# Tuning a nanobody against a DUF882 protein

The starting design is a 123-residue nanobody that meets its target with all three CDR loops and part of its framework. The target is a DUF882 domain-containing protein from a marine sediment metagenome, possibly just one domain of it.

Target sequence: MTEEQYKGLSNFGWNERDIKGRLLRDQIDRISNHFIKRLDLAITDAKQYHGRREGQFIVYDFTLDRHNPDGYHPRGRAADGAFRGLGFLESYIIIDRWRLGGFGIYPHTQPDRIIHIDNRGSFRASRWVRTKTEYKYDPIFFYEQLVFNRLLSD

Starting nanobody: QVQLQESGGGLVQAGGSLRLSCTTSGLTSSIKVISWFRQAPGEEREFVGAIDLPLGDPDYADSVKGRFTISRDNAKNTFYLQMNSLKTEDTAVYYCAAFGLDWNTYVPPEFYWGQGTQVTVSS

This is the structural model for those sequences.
């Protein structure tokens, strides 16, 4: 994406940093404009769902970590992070509404409730739970973990 | 009230080693990451590496992988940056930083920065 496109985002400031302190604007040339614009709209939706003070998306990674084997992060089509004030179920409802194709939850990262979001095509849509050791794609287990981890939140 | 103080900087020959320390006080459970950054004159701060709390998993910039190691001494509330095989391009002021996030407040995420320590690598 371009600098002008980045400055047009509603929920990512020019000095926005990820959780490690890395500047998001230094990744502009690697971030997909289509992906981040849809994520930006999802963040606006999240903020309206809980009021303007909650629903901010805290970035853990866009393009810089090497922990994802599916390759969407290096292409700027994925983000890891968490919606502030939202549990896994609430985050899923918002992300699914915006038809972002990939959605993974990472319950072993409690209390942070880290999720993965990507824009894979709708025929490639995928939902998973990342345990400490493996990926689990069982839909019943996925929905159980959405609800269980919501109930564990204070 | 989170405070960070770097130490251990100095002059070292290329190929040499140096260990920086980051002494911390006032860390709360909302602190998720301790990071190391560096800044050469006229440049912006560059990410060097980070250690995730409480899991202790380190991560490094590509330019320092295999040469630099982050470690922690919980008894001393101190984080270390061990720098080996130093190059002249490693010359910079090195900063440690803490990332604070409270999941239950509307306060924006904050970074707490140390004052920095100078590292000079001579050829």
């Amino acid at each position: 994406m371009t600098e002008e496109q980045y400055k047009g985002l509603s929920n990512f400031g020019w000095n926005e940093r990820d959780i490690k302190g890395r500047l998001l604007r230094d990744q502009i040339d690697r971030i997909s404009n289509h992906f981040i614009k849809r994520l930006d709209l999802a963040i606006t939706d999240a903020k309206q769902y809980h009021g303007r003070r909650e629903g901010q998306f805290i970035v853990y990674d866009f393009t810089l970590d090497r922990h994802n084997p599916d390759g969407y992060h290096p292409r700027g089509r994925a983000a890891d992070g968490a919606f502030r004030g939202l549990g896994f179920l609430e985050s899923y409802i918002i992300i699914d509404r915006w038809r972002l194709g990939g959605f993974g939850i990472y319950p072993h990262t409690q209390p942070d409730r880290i999720i993965h979001i990507d824009n894979r095509g709708s025929f490639r849509a995928s939902r998973w739970v990342r345990t400490k050791t493996e990926y689990k794609y069982d839909p019943i287990f996925f929905y159980e973990q959405l609800v269980f981890n919501r109930l564990l939140s204070d | 009230q989170v405070q960070l103080q770097e130490s251990g900087g100095g002059l070292v020959q290329a190929g040499g080693s140096l260990r920086l320390s980051c002494t911390t006080s006032g860390l709360t459970s909302s602190i998720k990451v301790i990071s190391w950054f560096r800044q050469a004159p006229g440049e912006e701060r560059e990410f060097v590496g980070a250690i995730d709390l409480p899991l202790g998993d380190p991560d490094y910039a590509d330019s320092v992988k295999g040469r630099f190691t982050i470690s922690r001494d919980n008894a001393k509330n101190t984080f270390y940056l061990q720098m080996n095989s130093l190059k002249t391009e490693d010359t910079a002021v090195y900063y440690c930083a803490a990332f604070g996030l409270d999941w239950n407040t509307y306060v924006p995420p904050e970074f707490y920065w140390g004052q920095g320590t100078q590292v000079t690598v001579s050829s």

Every structure and binding change here comes from a computational model assessing predicted interfaces, with nothing measured. Numbering is sequential along each chain, rather than by an antibody scheme.

The binder's Val33, Ser35, Phe37, Phe47, Ala50, Phe99 and Phe111 surround a target loop running from Ile19 to Arg22. Binder Asp59 forms salt bridges with target Lys20 and Arg22, and binder Lys32 pairs with target Asp112. CDR3 lies against the target's Arg53, Glu54, Ile58 and Arg84.

Each variant is built from, and compared with, the best design so far, called the parent sequence. Substitutions are always in the binder.

## Valine 33 to alanine, aspartate 102 to serine

Val33 in CDR1 rests against target Ile19 and Lys20, while Asp102 in CDR3 hydrogen-bonds through its backbone to target Arg84. Does this pair favour binding or disfavour it?

Result: The prediction favours it, and the variant becomes the parent sequence.

Both positions keep their contacts. CDR2 gains packing on target Thr109, Asp112 and Ile114, although CDR3 gives up some contact. Smaller side chains may let the binder settle differently, but neither substitution can be credited alone.

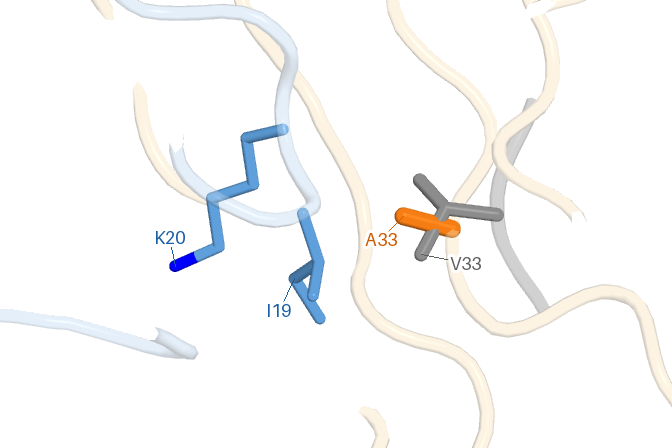
Valine 33 to alanine beside target Ile19 and Lys20, with the old side chain gray, the new one orange and target residues blue. In every panel, a dashed line is a polar contact in that particular model; only those that persist from model to model count as bonds in the text.

## Aspartate 59 to tryptophan, valine 107 to tryptophan

Asp59 in CDR2 now forms salt bridges with target Lys20, Arg22 and Arg66. The backbone of Val107 in CDR3 bonds to target Arg84. Do the tryptophans weaken or strengthen binding?

Result: They greatly weaken predicted binding.

No reliable pose emerges. A bulky neutral ring at 59 cannot pair with those positive charges, which is a plausible cause, though Trp107 may contribute.

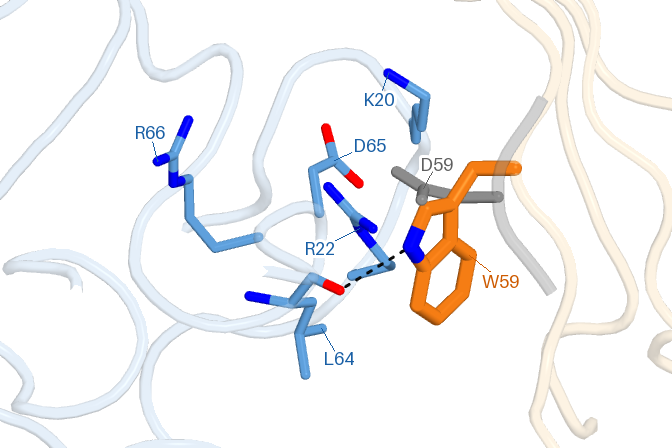
Aspartate 59 to tryptophan, near target Lys20, Arg22 and Arg66.

## Aspartate 59 to tryptophan, leucine 101 to glutamine, tryptophan 103 to lysine

Asp59 faces the same basic cluster. In CDR3, Leu101 lies against target Ile58 and Arg84, and Trp103 against target Asp154. What happens to affinity?

Result: Computed affinity falls steeply.

The binder cannot be placed with confidence. Losing salt bridges and hydrophobic surface together probably outweighs anything Lys103 could offer the target's aspartate.

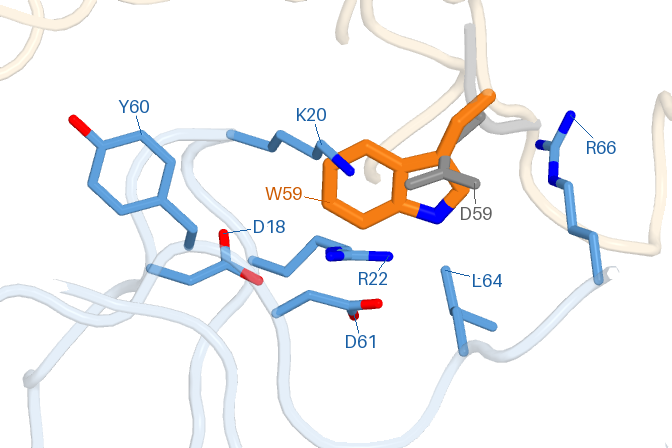
Aspartate 59 to tryptophan, overlaid on the parent pose near target Lys20, Arg22 and Arg66.

## Lysine 32 to leucine, leucine 55 to aspartate, leucine 101 to tyrosine

Lys32 in CDR1 pairs with target Asp112. Leu55 in CDR2 touches target Tyr106, Thr109 and Ile114, and Leu101 touches target Ile58 and Arg84. Is binding favoured or disfavoured?

Result: It is strongly disfavoured in the model.

There is no dependable pose to inspect. The likely costs are a lost salt bridge and a new charge against a largely nonpolar patch.

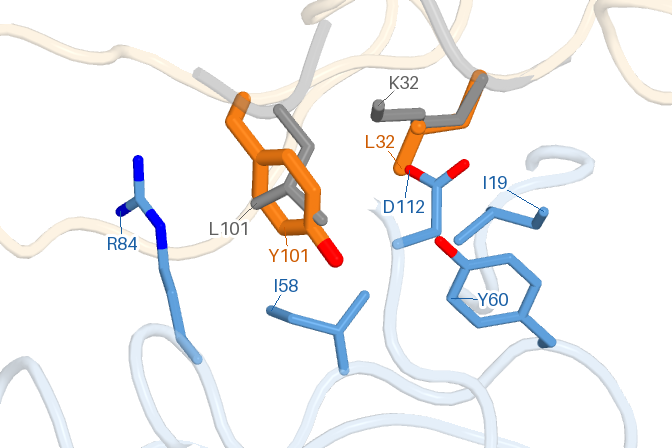
Leucine 101 to tyrosine and lysine 32 to leucine, overlaid on the parent pose near target Ile58, Arg84 and Asp112.

## Aspartate 59 to threonine, phenylalanine 99 to isoleucine

Asp59 holds the target's basic cluster, and Phe99 in CDR3 leans on target Ile19. Do these substitutions weaken or strengthen binding?

Result: They weaken modelled binding.

Thr59 still touches target Lys20 and hydrogen-bonds to Arg22, but the salt bridges are gone. Ile99 contacts target Ile19 and Lys20. This suggests that a hydrogen bond is an incomplete replacement for charge, although the missing aromatic ring could also matter.

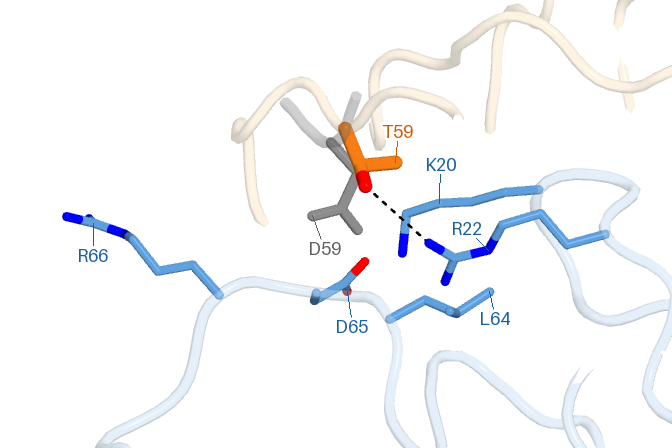
Aspartate 59 to threonine, facing target Lys20, Arg22 and Arg66.

## Threonine 105 to serine

Thr105 in CDR3 nestles against target Arg53 and Arg84 and hydrogen-bonds to target Glu54. How does removing its methyl group affect affinity?

Result: Predicted affinity decreases.

Ser105 only grazes the target, and neighbouring Tyr106 loses its hydrogen bond to target Arg53. Since serine keeps the hydroxyl, threonine's branched shape probably helps seat this stretch of the loop.

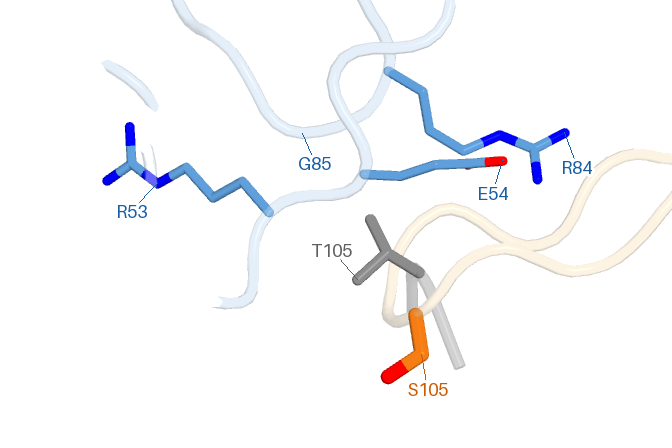
Threonine 105 to serine, among target Arg53, Glu54 and Arg84.

## Aspartate 59 to lysine, leucine 101 to isoleucine, tyrosine 106 to tryptophan

Asp59 pairs with the basic cluster, Leu101 meets target Ile58 and Arg84, and Tyr106 in CDR3 both packs against and hydrogen-bonds to target Arg53. Does this combination favour binding or disfavour it?

Result: The model disfavours it heavily.

No convincing complex forms. Lys59 would bring a positive charge to an already positive site, so repulsion is a reasonable suspect.

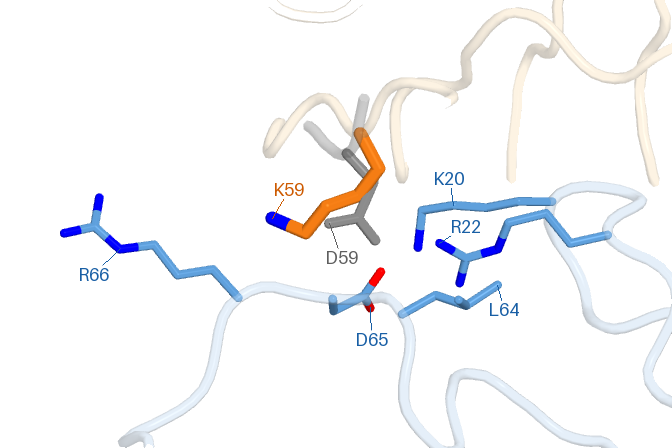
Aspartate 59 to lysine, beside target Lys20, Arg22 and Arg66.

## Aspartate 59 to lysine, serine 102 to tryptophan

Asp59 engages the basic cluster through its side chain, whereas Ser102 bonds to target Arg84 through its backbone. Is binding weakened or strengthened?

Result: It is predicted to be much weaker.

Again the pose is unresolved. The charge reversal shared with the previous variant points toward position 59, without clearing the bulky Trp102.

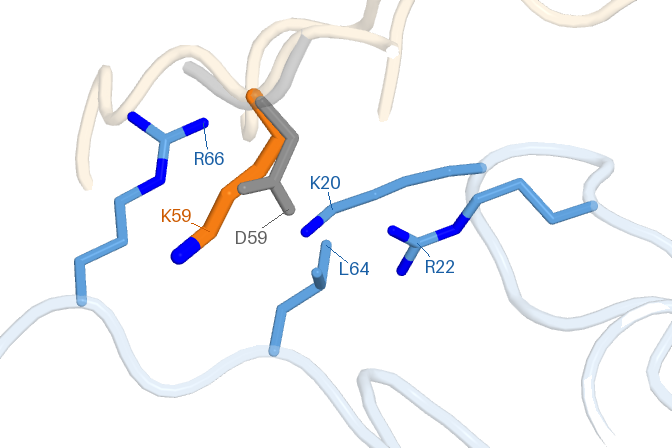
Aspartate 59 to lysine, overlaid on the parent pose with target Lys20, Arg22, Leu64 and Arg66.

## Proline 58 to threonine, serine 102 to aspartate, threonine 105 to valine

Pro58 in CDR2 brushes target Arg66. Ser102 bonds to target Arg84, and Thr105 contacts target Arg53, Glu54 and Arg84. What is the effect on affinity?

Result: Computed affinity decreases.

Thr58 gains a backbone hydrogen bond to target Arg66, and the backbones of Asp102 and Val105 bond to target Arg84. However, valine lacks the hydroxyl that engaged target Glu54, and binder Asn104 and Tyr106 lose hydrogen bonds too. CDR3 may sit less snugly overall.

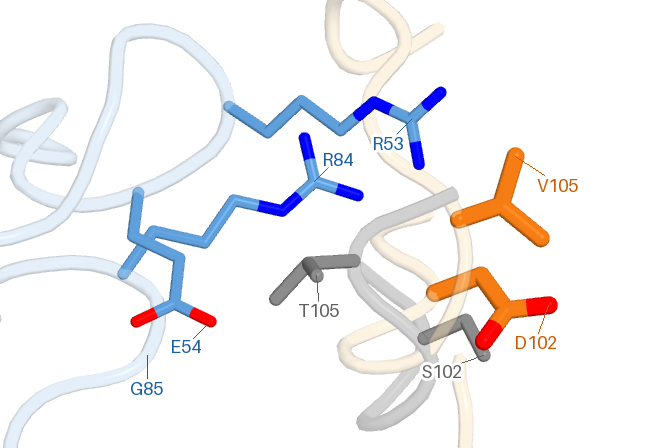
Threonine 105 to valine and serine 102 to aspartate, near target Arg53, Glu54 and Arg84.

## Serine 35 to glutamate, threonine 105 to histidine

Ser35 in CDR1 hydrogen-bonds to the backbone of target Lys20, and Thr105 sits among target Arg53, Glu54 and Arg84. Do larger side chains here favour binding or disfavour it?

Result: They sharply disfavour predicted binding.

The model finds no trustworthy arrangement. Glutamate is longer than serine and lacks its hydroxyl, so it probably fits the target backbone poorly. His105 may add crowding.

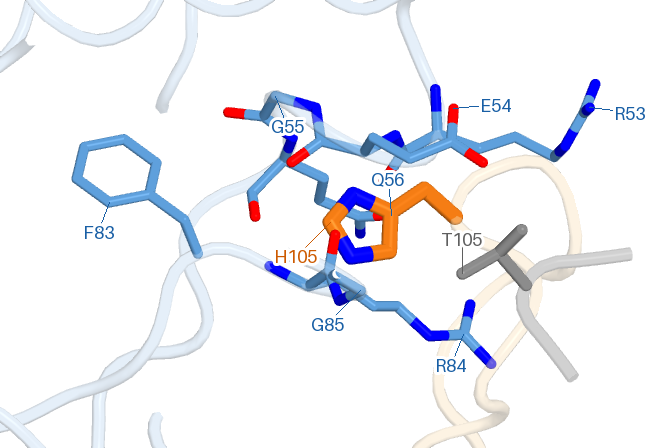
Threonine 105 to histidine, overlaid on the parent pose near target Arg53, Glu54 and Arg84.

## Alanine 50 to methionine

Ala50 in CDR2 sits against target Lys20. Does methionine weaken or strengthen binding?

Result: It weakens modelled binding severely.

This substitution alone leaves the binder without a credible pose. The likeliest explanation is steric, with methionine taking space that target Lys20 needs.

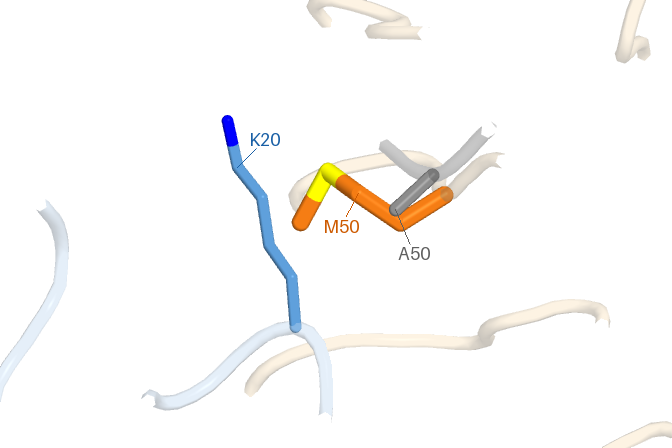
Alanine 50 to methionine, next to target Lys20.

## Aspartate 52 to valine

Asp52 in CDR2 makes only glancing contact with target Ile19 and Lys20. How does valine affect affinity?

Result: Predicted affinity increases, and this becomes the parent sequence.

Val52 packs against both residues. CDR3 gains contacts with target Gln56 and Arg84, while binder Pro54 and Leu55 lose some packing. A nonpolar side chain probably suits the isoleucine and the lysine's hydrocarbon stem, so a nearby lysine does not always call for an acid.

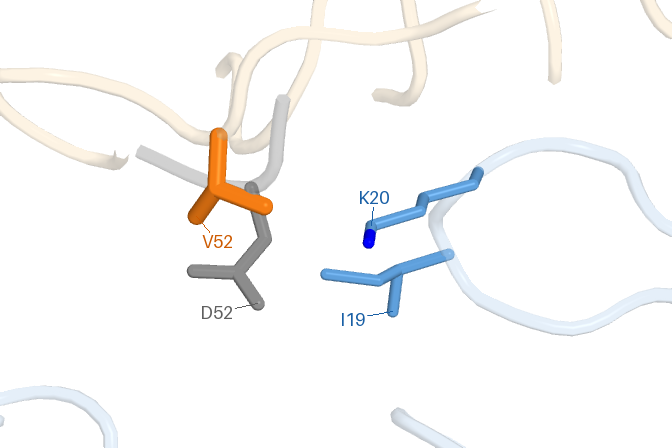
Aspartate 52 to valine, beside target Ile19 and Lys20.

## Serine 30 to glycine, serine 102 to aspartate, threonine 105 to valine

Ser30 in CDR1 has no lasting target contact. Ser102 bonds to target Arg84, and Thr105 touches target Arg53 while bonding to Glu54 and Arg84. Is binding favoured or disfavoured?

Result: It is disfavoured in the prediction.

Backbone bonds from 102 and 105 survive, but Val105 loses threonine's side-chain contacts, and binder Asn104 and Tyr106 again lose hydrogen bonds. The repetition suggests that Asp102 and Val105 together unsettle CDR3.

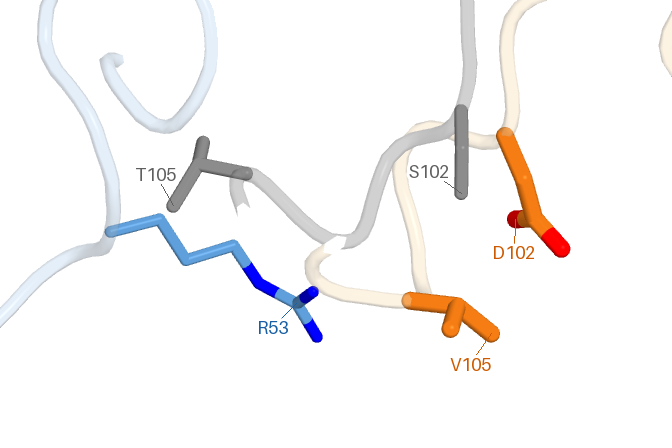
Threonine 105 to valine and serine 102 to aspartate near target Arg53, with the parent overlaid on the new pose.

## Tyrosine 106 to isoleucine, valine 107 to phenylalanine

Tyr106 lies against target Arg53 and hydrogen-bonds to it, while Val107's backbone bonds to target Arg84. Does this pair weaken or strengthen binding?

Result: It weakens computed binding.

Phe107 preserves the backbone bond, but Ile106 holds target Arg53 only through its own backbone. Aromatic rings pack well against arginine, so losing the tyrosine is a plausible cost.

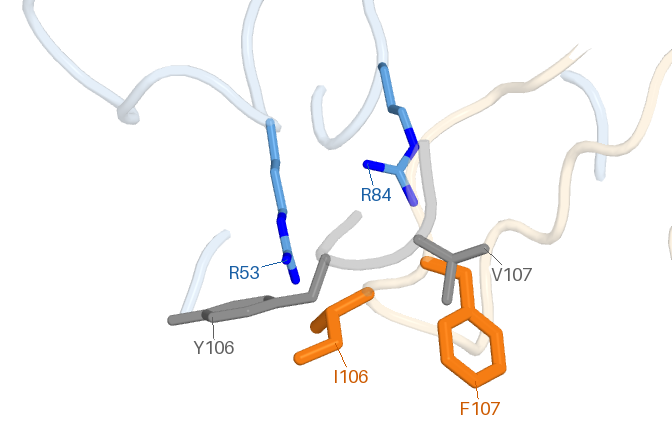
Tyrosine 106 to isoleucine and valine 107 to phenylalanine, with target Arg53 and Arg84.

## Alanine 50 to valine, aspartate 59 to glycine

Ala50 touches target Lys20, and Asp59 now pairs with target Lys20 and Arg22. What do these substitutions do to affinity?

Result: Expected affinity drops a long way.

No pose is reliable. Target Lys20 probably suffers twice, crowded by valine and deprived of its charge partner.

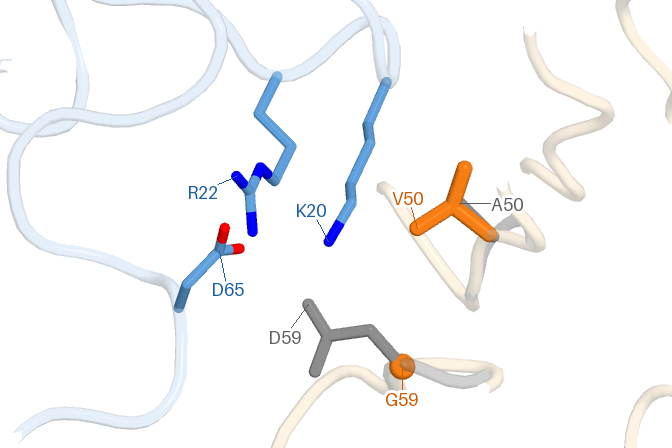
Aspartate 59 to glycine and alanine 50 to valine, overlaid on the parent pose near target Lys20 and Arg22.

## Leucine 101 to tyrosine, tryptophan 103 to histidine, threonine 105 to glutamate

Leu101 contacts target Ile58 and Arg84, Trp103 meets target Asp154, and Thr105 engages target Arg53, Glu54 and Arg84. Does this reworked CDR3 favour binding or disfavour it?

Result: It disfavours modelled binding.

The pose shifts. Tyr101 bonds to the backbone of target Arg17, His103's backbone to target Gly85 and Asp154, and Glu105's backbone to target Arg53. Meanwhile, binder Tyr106 leaves target Arg53, and binder Phe99 leaves target Ile19. The new bonds apparently fail to repay those losses.

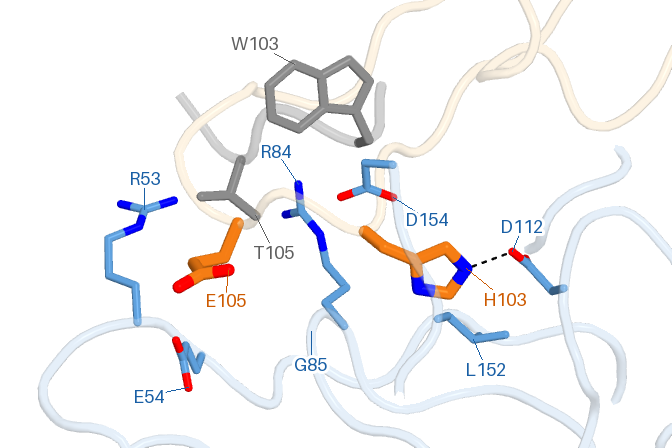
Tryptophan 103 to histidine and threonine 105 to glutamate near target Arg53, Glu54, Gly85 and Asp154, with the parent overlaid on the new pose.

## Lysine 32 to histidine, alanine 50 to tryptophan, aspartate 59 to lysine

Lys32 pairs with target Asp112, Ala50 abuts target Lys20, and Asp59 bridges target Lys20 and Arg22. Is binding weakened or strengthened?

Result: It is far weaker in the prediction.

The binder's placement is uncertain. Bulk at 50 and reversed charge at 59 both echo earlier losses, though their shares cannot be separated.

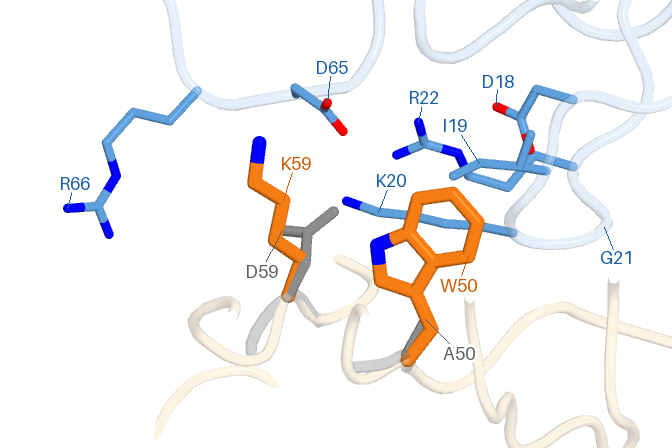
Aspartate 59 to lysine and alanine 50 to tryptophan, overlaid on the parent pose near target Ile19, Lys20 and Arg22.

## Isoleucine 34 to valine, proline 54 to alanine, threonine 105 to valine

Neither Ile34 in CDR1 nor Pro54 in CDR2 consistently touches the target. Thr105 contacts target Arg53, Glu54 and Arg84. How does affinity respond?

Result: Predicted affinity increases, and all three substitutions are kept.

Ala54 reaches target Asp112, Val52 adds target Tyr60, and Leu55 meets target Ile114, while Val34 stays out of contact. Val105 packs against target Arg53 and Glu54 without threonine's hydrogen bonds. A better-seated CDR2 may explain the gain. Valine at 105 appears acceptable here, with serine rather than aspartate at 102, but its own effect is never isolated.

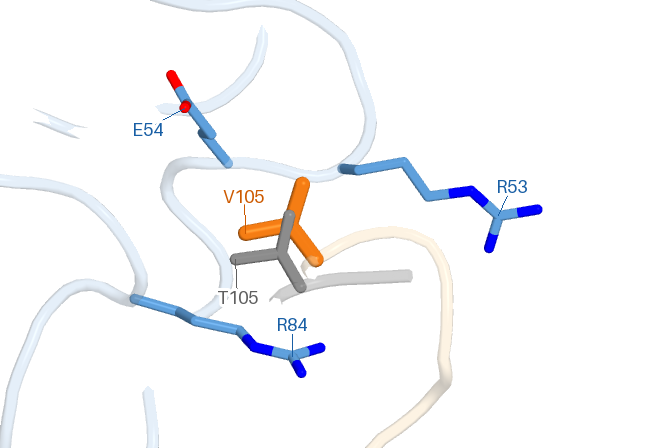
Threonine 105 to valine, among target Arg53, Glu54 and Arg84.

## The resulting design

That last variant is the best overall, with predicted binding far better than the start. It carries valine 33 to alanine, isoleucine 34 to valine, aspartate 52 to valine, proline 54 to alanine, aspartate 102 to serine and threonine 105 to valine.

Final sequence: QVQLQESGGGLVQAGGSLRLSCTTSGLTSSIKAVSWFRQAPGEEREFVGAIVLALGDPDYADSVKGRFTISRDNAKNTFYLQMNSLKTEDTAVYYCAAFGLSWNVYVPPEFYWGQGTQVTVSS

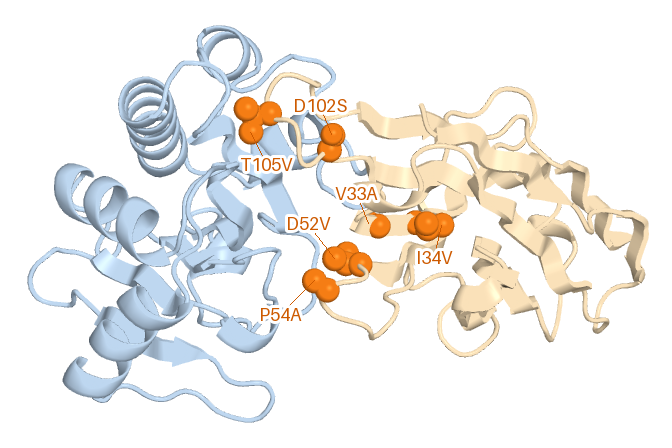
The final complex, with the target pale blue, the binder pale orange and side chains that differ from the start as orange spheres.

## What this target wants

Around the target's Ile19 to Arg22 loop, the predictions favour a close fit: a small residue at binder position 50, a compact hydrophobic one at 52, and aspartate at 59 to meet target Lys20 and Arg22. Every variant replacing Asp59 fares worse, though each carries other substitutions. The best design also retains Ser35's hydrogen bond, the surrounding phenylalanines, and Lys32's salt bridge to target Asp112.

Along CDR3, they favour backbone hydrogen bonds to target Arg84, leucine at 101 against target Ile58, serine at 102, a small branched residue at 105, and tyrosine at 106 against target Arg53. Only positions 50, 52 and 105 are tested singly, so the other preferences are more tentative.

The predictions argue against bulk at 50, neutral or positive residues at 59, serine at 105, and aspartate at 102 combined with valine at 105.